The target is the signal recognition particle 19 kDa protein of a Candidatus Bathyarchaeota archaeon, or possibly one domain of it. The site is a patch of helices and loops rich in arginine, with a few aromatic side chains.

Target sequence: MKLKNRVIVWLVYLDSKRSRRSGRRLPRDIAVDNPKLEELIEAAKKLNLNPEAYPNKAYPRSWWDETGYIIVDKKWPKQELLKKLAEEIAKIRIDKSKMISR

The binder, an antibody Fv, starts as: VH: EVKLHQSGAELVNPGASVKISCKAPGYTFKDPAMEWVKQRPGHGLEWIGEIDTNVGFTNYNEKFKDKATFTADTSSNTAYMQLSSLTSDDSAVYYCAKDDLIYWGQGTTVTVSS VL: DIELTQSPSSMYASLGERVTITCKASQDIKKRVNWFQQKPGKSPKTLIYHATRLLDGVPSRFSGSGSGQDYSLIISSLEFEDMGIYYCLQDHGDYVTFGGGTKLELK

Modelled complex:
Amino acid sequence: MKLKNRVIVWLVYLDSKRSRRSGRRLPRDIAVDNPKLEELIEAAKKLNLNPEAYPNKAYPRSWWDETGYIIVDKKWPKQELLKKLAEEIAKIRIDKSKMISR
Amino acid sequence: EVKLHQSGAELVNPGASVKISCKAPGYTFKDPAMEWVKQRPGHGLEWIGEIDTNVGFTNYNEKFKDKATFTADTSSNTAYMQLSSLTSDDSAVYYCAKDDLIYWGQGTTVTVSS
Amino acid sequence: DIELTQSPSSMYASLGERVTITCKASQDIKKRVNWFQQKPGKSPKTLIYHATRLLDGVPSRFSGSGSGQDYSLIISSLEFEDMGIYYCLQDHGDYVTFGGGTKLELK
């Protein structure tokens, strides 16, 4: 797989329920509780990152769990990219909760 | 056969710094993280932390976050650990390890003289 | 911090004997346990990962078992080359921690 100006983002990178060793790459207070690949895809689209999704892939340290990854445009340094994706997922969840309330 | 190669033994003065290298063949390992472990007689093994070069993430054991600094050169598949402000408590064998602590380097002995 | 209590701290055993070494965690570690051997003056050599998985090239007399907080390394028939110190480690938490080791000597 050749990734020219693209970066792989594993779903587990953003998961506040995972240890740093099992894939989390953000501080717990910035990370997302039980993120879904669909939410990550939606967040990447809203950030204009041209996501490609691979849902049947497992992170090496959690090979038993096919949580998936996306491939996105490298618009920012990798750590900033992860933070922006997590923040966008939080916004998506807030918007969806407003749809439920009256 | 699978070998992590560490730099040689170091004899250093108190208060100085030392930088240990660990070279890994890039094609052999699935996990981009390199891990570091300290071993002293009578103190067992202590995990110092790890560096994940895929996303530039470091994860330090709190005990070592003011002692150790991790860097990496991905073009040469080499990771580095710098130990600062050395004291006699830093005299130990230091290991690098790969793929979730499955593969270990040969160790680097650091001796802090008086 | 997840504490690992390894038992026994040392033991003597005869060739051909079945040896069991235990590792108890202070909380459920979801089988995230490795076992490794270290001989004097040598680097660690991994035997078992993820509690039960034998690393390629490790003799089949080694096995691992357990779940939750309780894990074991088993040598079905001790051989001369099996002498050394055995350690468990866990990688479930944000920090890796190690057991205190078990020194295995020939009787």
């Amino acid at each position: 797989m050749k990734l020219k100006n693209r970066v792989i983002v594993w779903l587990v990178y953003l998961d506040s329920k995972r240890s740093r060793r099992s894939g989390r790459r953000l501080p717990r207070d910035i990370a997302v509780d039980n993120p879904k690949l669909e939410e990550l895809i939606e967040a990447a689209k809203k950030l204009n990152l041209n996501p490609e999704a691979y849902p049947n892939k497992a992170y090496p340290r959690s090979w038993w769990d096919e949580t998936g990854y996306i491939i996105v445009d490298k618009k920012w340094p990798k750590q900033e990219l992860l933070k922006k994706l997590a923040e966008e997922i939080a916004k998506i969840r807030i918007d969806k909760s407003k749809m439920i309330s009256r | 056969e699978v070998k992590l190669h560490q730099s040689g033994a170091e004899l250093v003065n108190p208060g100085a710094s030392v930088k240990i290298s660990c070279k890994a063949p890039g094609y052999t390992f699935k996990d981009p993280a390199m891990e570091w472990v300290k071993q002293r007689p009578g103190h067992g093994l202590e995990w110092i932390g790890e560096i994940d070069t895929n996303v530039g993430f470091t994860n330090y054991n709190e005990k070592f976050k003011d002692k150790a600094t991790f860097t990496a050169d991905t073009s040469s598949n080499t990771a580095y650990m710098q130990l600062s402000s050395l004291t006699s408590d830093d005299s130990a064998v230091y290991y690098c390890a790969k793929d979730d602590l499955i593969y270990w380097g040969q160790g680097t002995t650091v001796t802090v003289s008086s | 911090d997840i504490e690992l209590t390894q038992s026994p701290s040392s033991m003597y055993a005869s060739l051909g004997e079945r040896v069991t070494i235990t590792c108890k965690a202070s909380q459920d570690i979801k089988k995230r346990v490795n076992w490794f051997q270290q001989k004097p003056g040598k680097s660690p050599k991994t035997l078992i990962y993820h509690a039960t998985r034998l690393l390629d090239g490790v003799p089949s007399r080694f096995s691992g078992s357990g779940s939750g907080q309780d894990y074991s390394l088993i040598i079905s028939s001790l051989e001369f080359e099996d002498m050394g110190i055995y350690y468990c480690l866990q990688d479930h938490g944000d920090y890796v921690t190690f057991g205190g080791g078990t020194k295995l000597e020939l009787k």

Every structure and every effect on binding here is computed, and none is measured. Numbering runs sequentially along each chain, with no antibody scheme. Binder residues are marked heavy or light, and unmarked residues belong to the target. Each candidate is built from and compared with the working design, the best so far.

What happens with heavy N54S + heavy F57L + light R32H + light R53K? Heavy N54 hydrogen-bonds to Y13 and K78, and heavy F57 lies against R20 and R25. Light R32 bonds to the R61 backbone and touches W64, while light R53 rests on W63.

Result: The set is expected to reduce affinity and is dropped. No reliable binding arrangement emerges, so neither contacts nor any single replacement can be blamed.

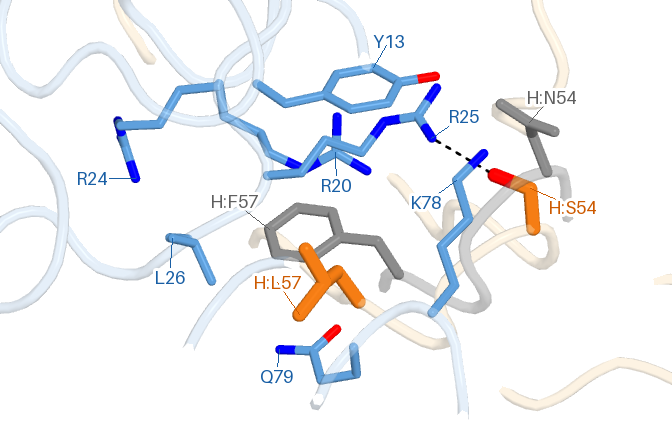
Heavy F57L + heavy N54S near Y13, R20, R25 and K78, with old side chains gray, new ones orange and target residues blue. These views use one predicted model apiece and draw its polar contacts as dashes; only those that persist from model to model count as bonds in the text.

Heavy G56 has no lasting contact with the target. What does heavy G56E do?

Result: It is expected to enhance affinity greatly, and this candidate becomes the working design. The glutamate takes over from heavy V55 in lying against K78. Backbone hydrogen bonds form from heavy T53 to K78 and from heavy V55 to Q79, and heavy E50 settles against R21. An acidic side chain beside a lysine probably helps seat the whole CDR-H2 loop.

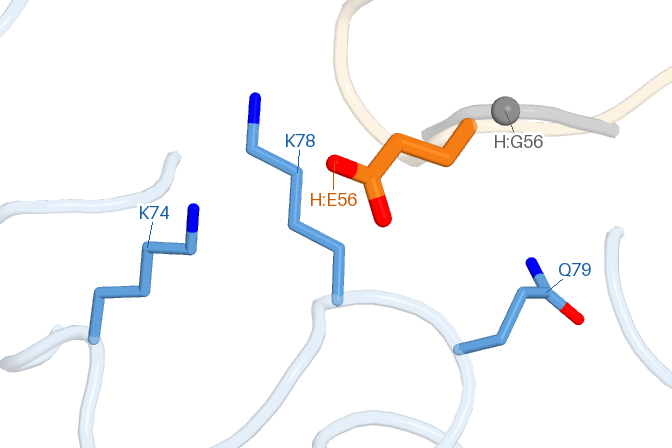
Heavy G56E near K74, K78 and Q79.

What if that glutamate against K78 becomes leucine, in heavy E56L?

Result: Reduced affinity is expected, so glutamate stays. Leucine only grazes Q79. Heavy V55 returns to K78, but losses include the heavy T53 bond and a salt bridge from light D94 to R20. Bulk alone apparently cannot do the glutamate's job.

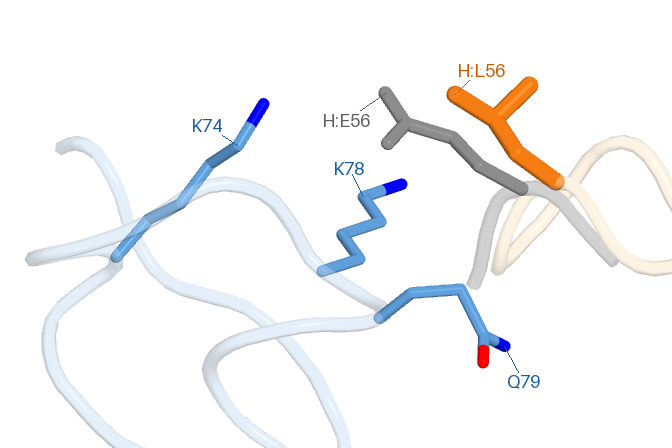
Heavy E56L beside K78 and Q79.

How does heavy K30L + heavy E50T + heavy N59H + heavy L101V fare? In order, the old residues touch P60, form salt bridges with R21 and R61, hydrogen-bond to R20, and brush R21.

Result: This candidate is expected to reduce affinity sharply and is discarded. It cannot be placed on the target with confidence. Removing an acid that serves two arginines is a plausible cause, though nothing isolates it.

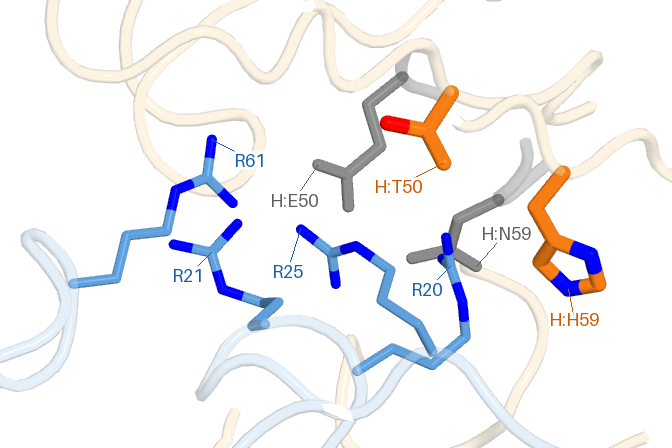
Heavy E50T + heavy N59H among R20, R21, R25 and R61.

Light R32 hydrogen-bonds to the backbone of R61. What does light R32H do alone?

Result: The replacement is expected to reduce affinity, and arginine remains. Histidine lies against W64 but loses the bond, probably because it is too short to reach.

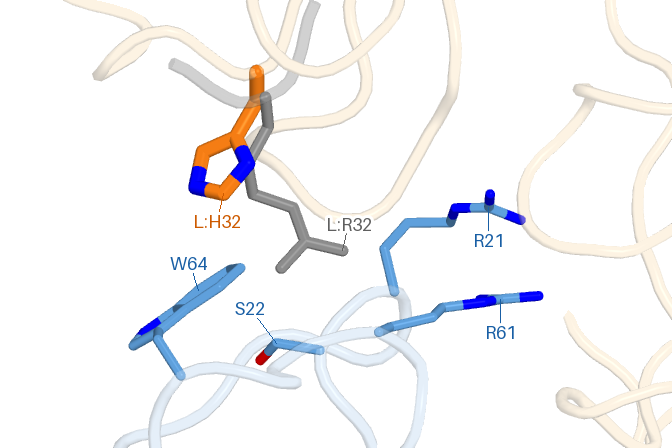
Light R32H near R21, R61 and W64.

What about heavy T28R, where the threonine makes no consistent target contact?

Result: Affinity is expected to stay about the same, and the working design stands. Arginine finds no steady partner either, which suggests this position lies outside the interface.

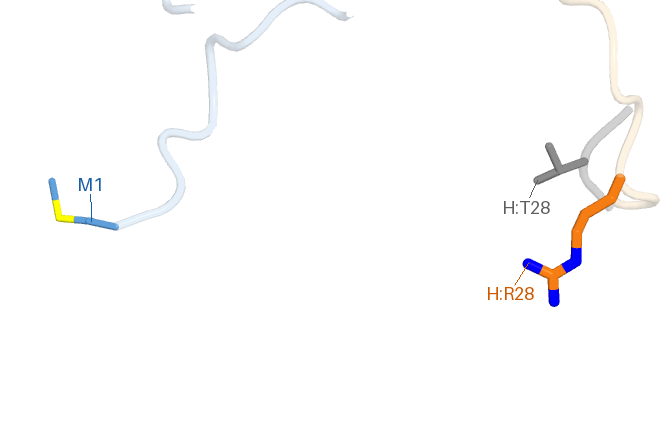
Heavy T28R with target M1.

Light Y95 just brushes R20 and R21. What follows from light Y95R?

Result: It is expected to reduce affinity and is not kept. The arginine skims R21, and light R32 gains contact with W64. Another positive charge is probably unwelcome beside the target's arginines.

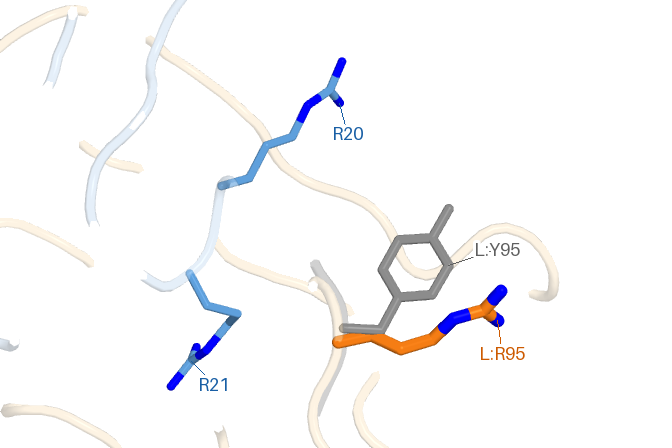
Light Y95R beside R20 and R21.

Light L55 has no regular contact with the target. How does light L55M turn out?

Result: A large reduction in affinity is expected, so leucine stays. Methionine makes no steady contact either, yet heavy E50 loses its packing against R21 and light D94 its salt bridge to R20. The effect may be indirect, since local contacts do not explain it.

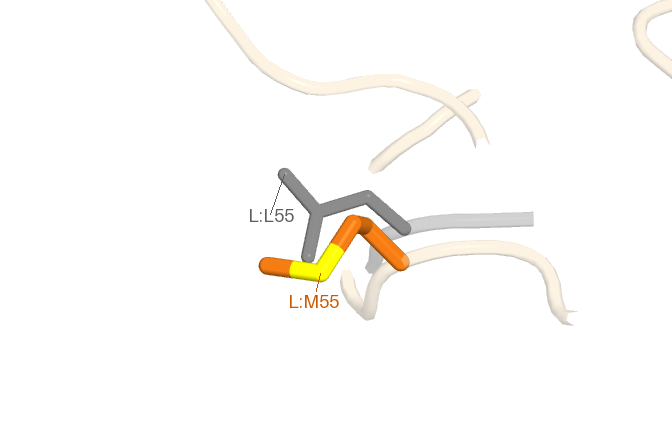
Light L55M, with no target residue close enough to draw.

The ring of heavy F57 lies against R20 and R25. What does heavy F57P bring?

Result: Proline is expected to reduce affinity severely and is rejected. No dependable complex is predicted. Aromatic rings stack well with arginine's flat charged group, and proline probably forfeits that packing while constraining the backbone.

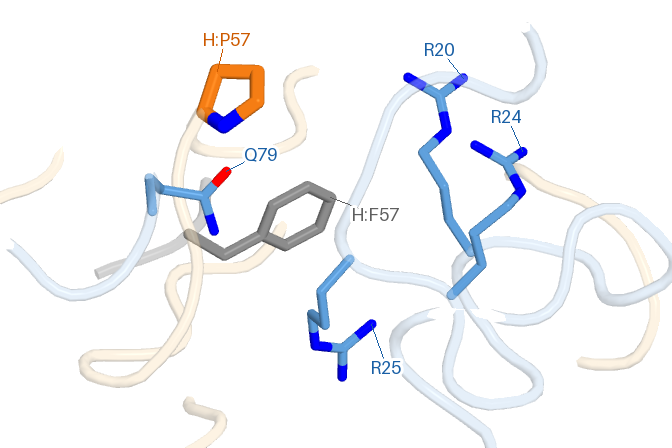
Heavy F57P, laid onto the earlier design's pose, near R20, R24 and R25.

Light D91 touches R21 and forms a salt bridge with it. What happens with light D91G?

Result: Enhanced affinity is expected, and the replacement joins the working design. Glycine hydrogen-bonds to R21 through the backbone. Light R32 gains contact with W64 but nears the like-charged R21. Heavy E50 loses its packing against R21, heavy T53 its bond to K78, and heavy N54 a bond to the I8 backbone. Removing the side chain may let R21 approach the main chain, though these mixed changes do not fully explain the gain.

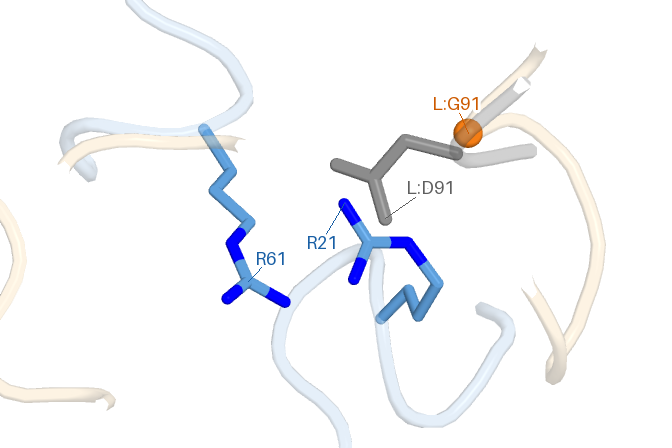
Light D91G with R21 and R61.

Heavy N59 rests against R20. What is the effect of heavy N59S?

Result: Serine is expected to reduce affinity, so asparagine is retained. The shorter side chain hardly reaches R20, which likely accounts for the loss.

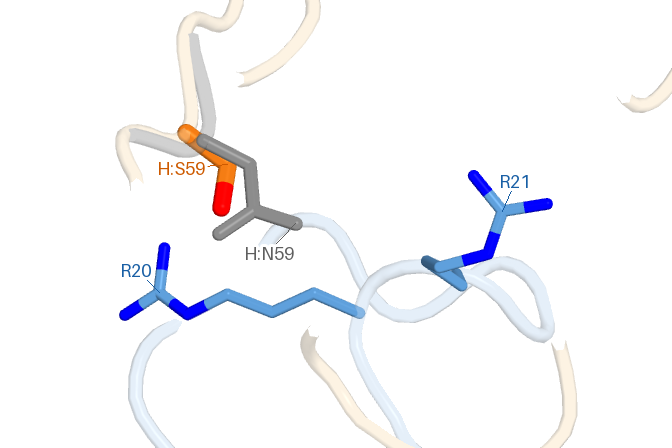
Heavy N59S near R20 and R21.

Heavy D100 forms a salt bridge with R21 and touches R61. What does heavy D100F do?

Result: It is expected to reduce affinity greatly and is set aside. The ring contacts both arginines, but the salt bridge disappears, as do the links from light G91 to R21 and light D94 to R24. Heavy N54 regains its I8 bond. Packing apparently cannot substitute for negative charge here.

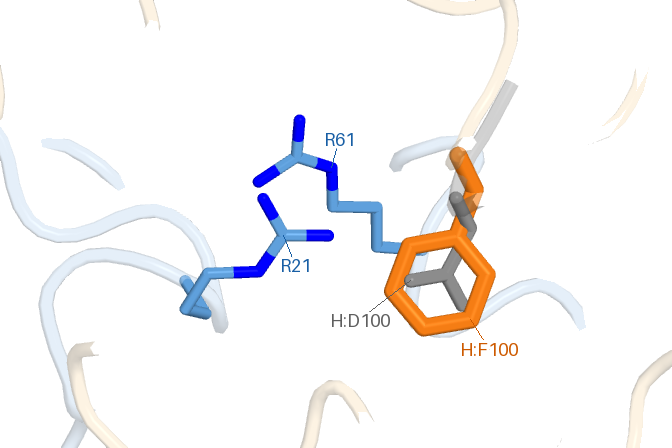
Heavy D100F beside R21 and R61.

What comes of heavy Y27F + heavy D31L + heavy F57Y + light H92S? Heavy Y27 has no steady contact, heavy D31 forms a salt bridge with R61, heavy F57 lies against R20 and R25, and light H92 has a backbone bond to S19.

Result: Together they are expected to reduce affinity, and none is kept. Heavy F27 stays out of contact, light S92 preserves the backbone bond, and heavy Y57 adds a hydrogen bond to R20. Heavy L31 touches P60 instead of R61. Its lost charge may be the cost, although heavy D100 gains a bridge to R61 and the replacements cannot be separated.

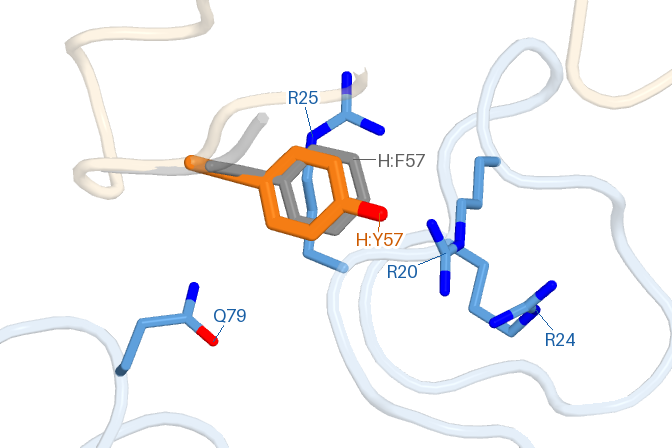
Heavy F57Y near R20, R24 and R25.

And heavy K30T + heavy E56D + light G91D + light H92Y? Heavy K30 touches P60, and heavy E56 now only skims K78 and Q79. Light G91 and light H92 make backbone bonds to R21 and S19, respectively.

Result: The expectation is reduced affinity, leaving the working design unchanged. Heavy T30 scarcely reaches P60, while heavy D56 and light Y92 behave like their predecessors. Light D91 only grazes R21, without its former salt bridge, though heavy T53 regains its K78 bond. The loss fits the earlier preference for light G91 but could involve any of these replacements.

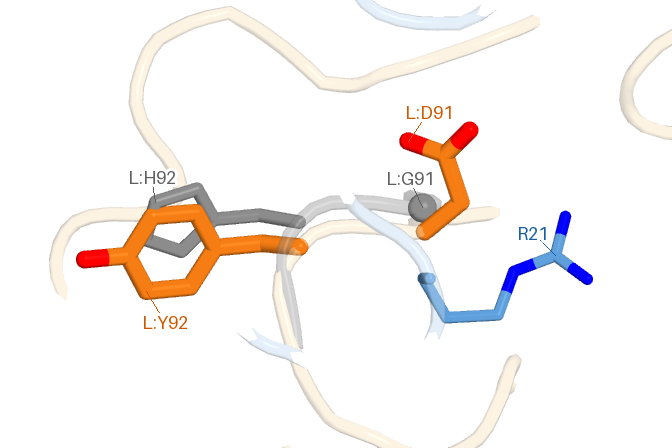
Light H92Y + light G91D with R21.

Where does heavy D31E + heavy D52Q + heavy V55Y + light H50W lead? The two aspartates form salt bridges with R61 and R25, respectively. Heavy V55 nestles among Y13, R25 and L82, and light H50 lies against W63 and W64.

Result: This combination is expected to reduce affinity steeply and is dropped. Heavy E31 and light W50 keep the old contacts, but heavy Q52 offers R25 only a hydrogen bond, and heavy Y55 merely brushes W10, Y13 and K78. New links from heavy T58 to R20 and light D94 to R28 do not compensate. The lost charge and an oversized ring are both plausible causes.

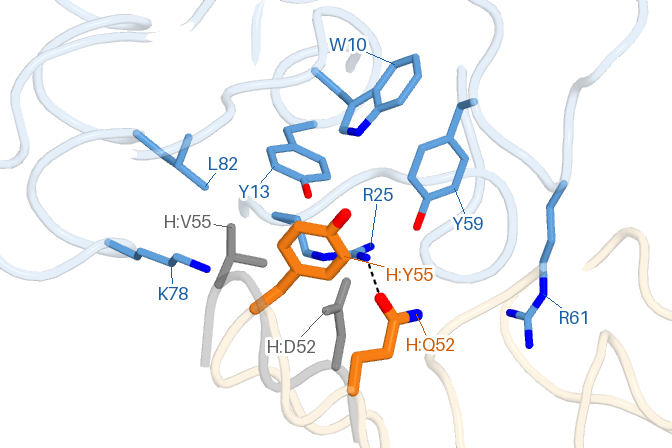
Heavy V55Y + heavy D52Q among W10, Y13, R25, K78 and L82.

What about heavy A33V + heavy L101F + light R53F + light V96A? Heavy A33 grazes R61 and heavy L101 grazes R21, while light R53 rests on W63 and light V96 on R21.

Result: The set is expected to enhance affinity and is carried forward whole. Heavy V33 now sits against R61, and the other replacements keep similar contacts. Heavy D31 gains contact with P60, heavy D52 bonds to Y13, and heavy N54 bonds to the I8 backbone. A closer fit at R61 and aromatic pairing with W63 may both help, but neither is tested alone.

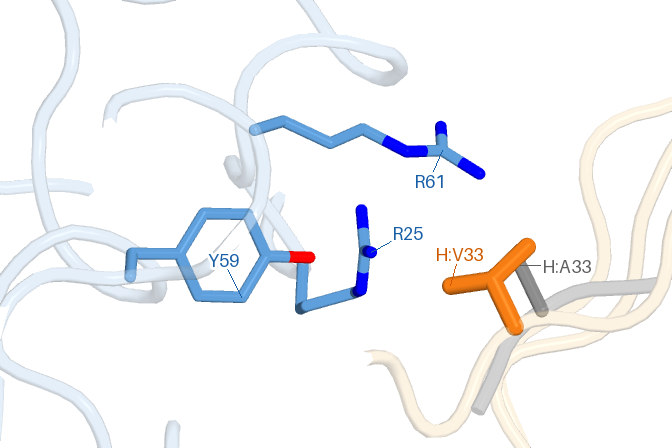
Heavy A33V near R25, Y59 and R61.

Heavy N54 now hydrogen-bonds to Y13 and the I8 backbone, besides its backbone bond to K78. What does heavy N54V do?

Result: Valine is expected to reduce affinity and is not adopted. Only the K78 bond survives, and heavy D52 also loses Y13. The likely reason is that valine's side chain cannot form hydrogen bonds.

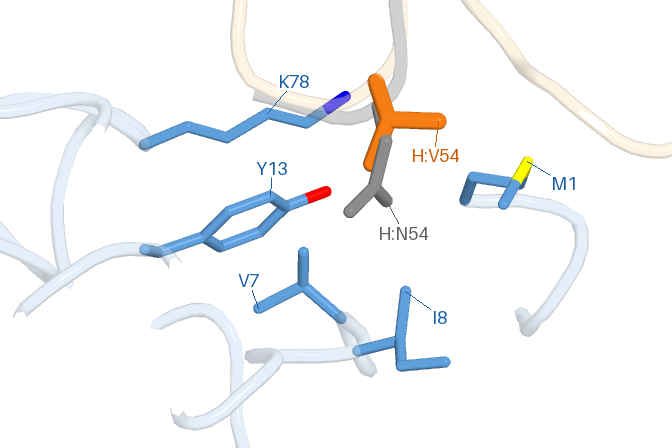
Heavy N54V near I8, Y13 and K78.

Heavy T53 makes only glancing contact with K78. How does heavy T53S fare?

Result: Essentially unchanged affinity is expected, and threonine stays. Serine grazes K78 in the same way, so the methyl group seems to matter little.

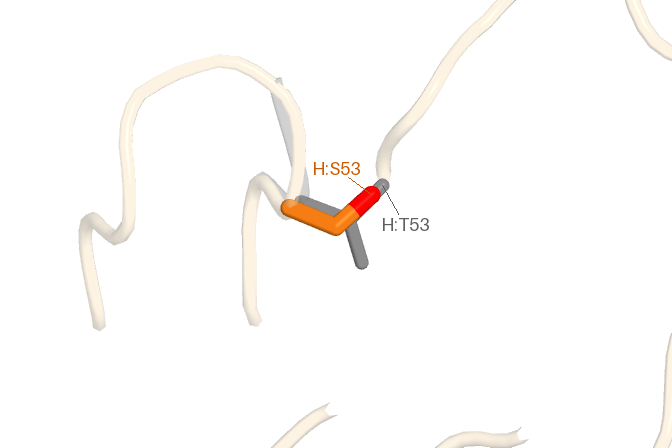
Heavy T53S, with no target residue near enough to show.

The best design overall carries heavy A33V + heavy G56E + heavy L101F + light R53F + light D91G + light V96A. Together they are expected to enhance affinity greatly over the start, and the interface is predicted with confidence.

Final sequence: VH: EVKLHQSGAELVNPGASVKISCKAPGYTFKDPVMEWVKQRPGHGLEWIGEIDTNVEFTNYNEKFKDKATFTADTSSNTAYMQLSSLTSDDSAVYYCAKDDFIYWGQGTTVTVSS VL: DIELTQSPSSMYASLGERVTITCKASQDIKKRVNWFQQKPGKSPKTLIYHATFLLDGVPSRFSGSGSGQDYSLIISSLEFEDMGIYYCLQGHGDYATFGGGTKLELK

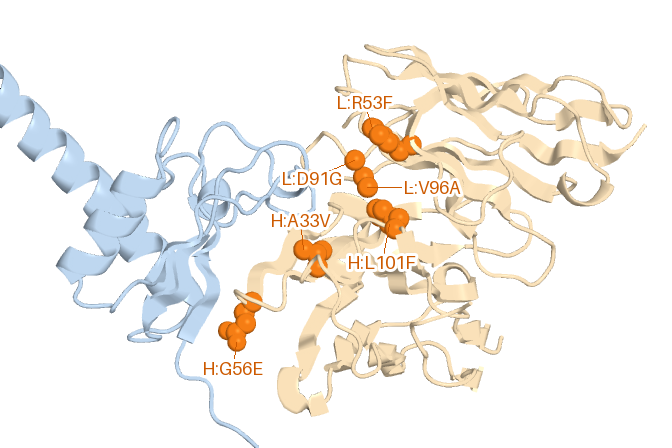
The whole final complex, target pale blue and binder pale orange, with side chains that differ from the start as orange spheres.

What does this target want from a binder? The predictions favor acids facing its arginines: heavy D31, heavy E35, heavy E50 and heavy D100 around R21 and R61, heavy D52 at R25, and light D94 at R20 and R24. In CDR-H2 they favor glutamate at heavy 56 beside K78, hydrogen-bonding asparagines at heavy 54 and heavy 59, an aromatic ring at heavy 57, and probably a compact hydrophobic side chain at heavy 55. On the other chain they favor glycine at light 91 and arginine over histidine at light 32. Rings at light 50 and light 53 cover the target's tryptophans, though light F53, like heavy V33, is supported only as part of a group.

The predictions argue against trading interface acids for neutral side chains, adding positive charge at light 95, shortening heavy 59 or putting proline at heavy 57. They also favor keeping light L55, a reminder that a residue with no steady target contact is not always free to change.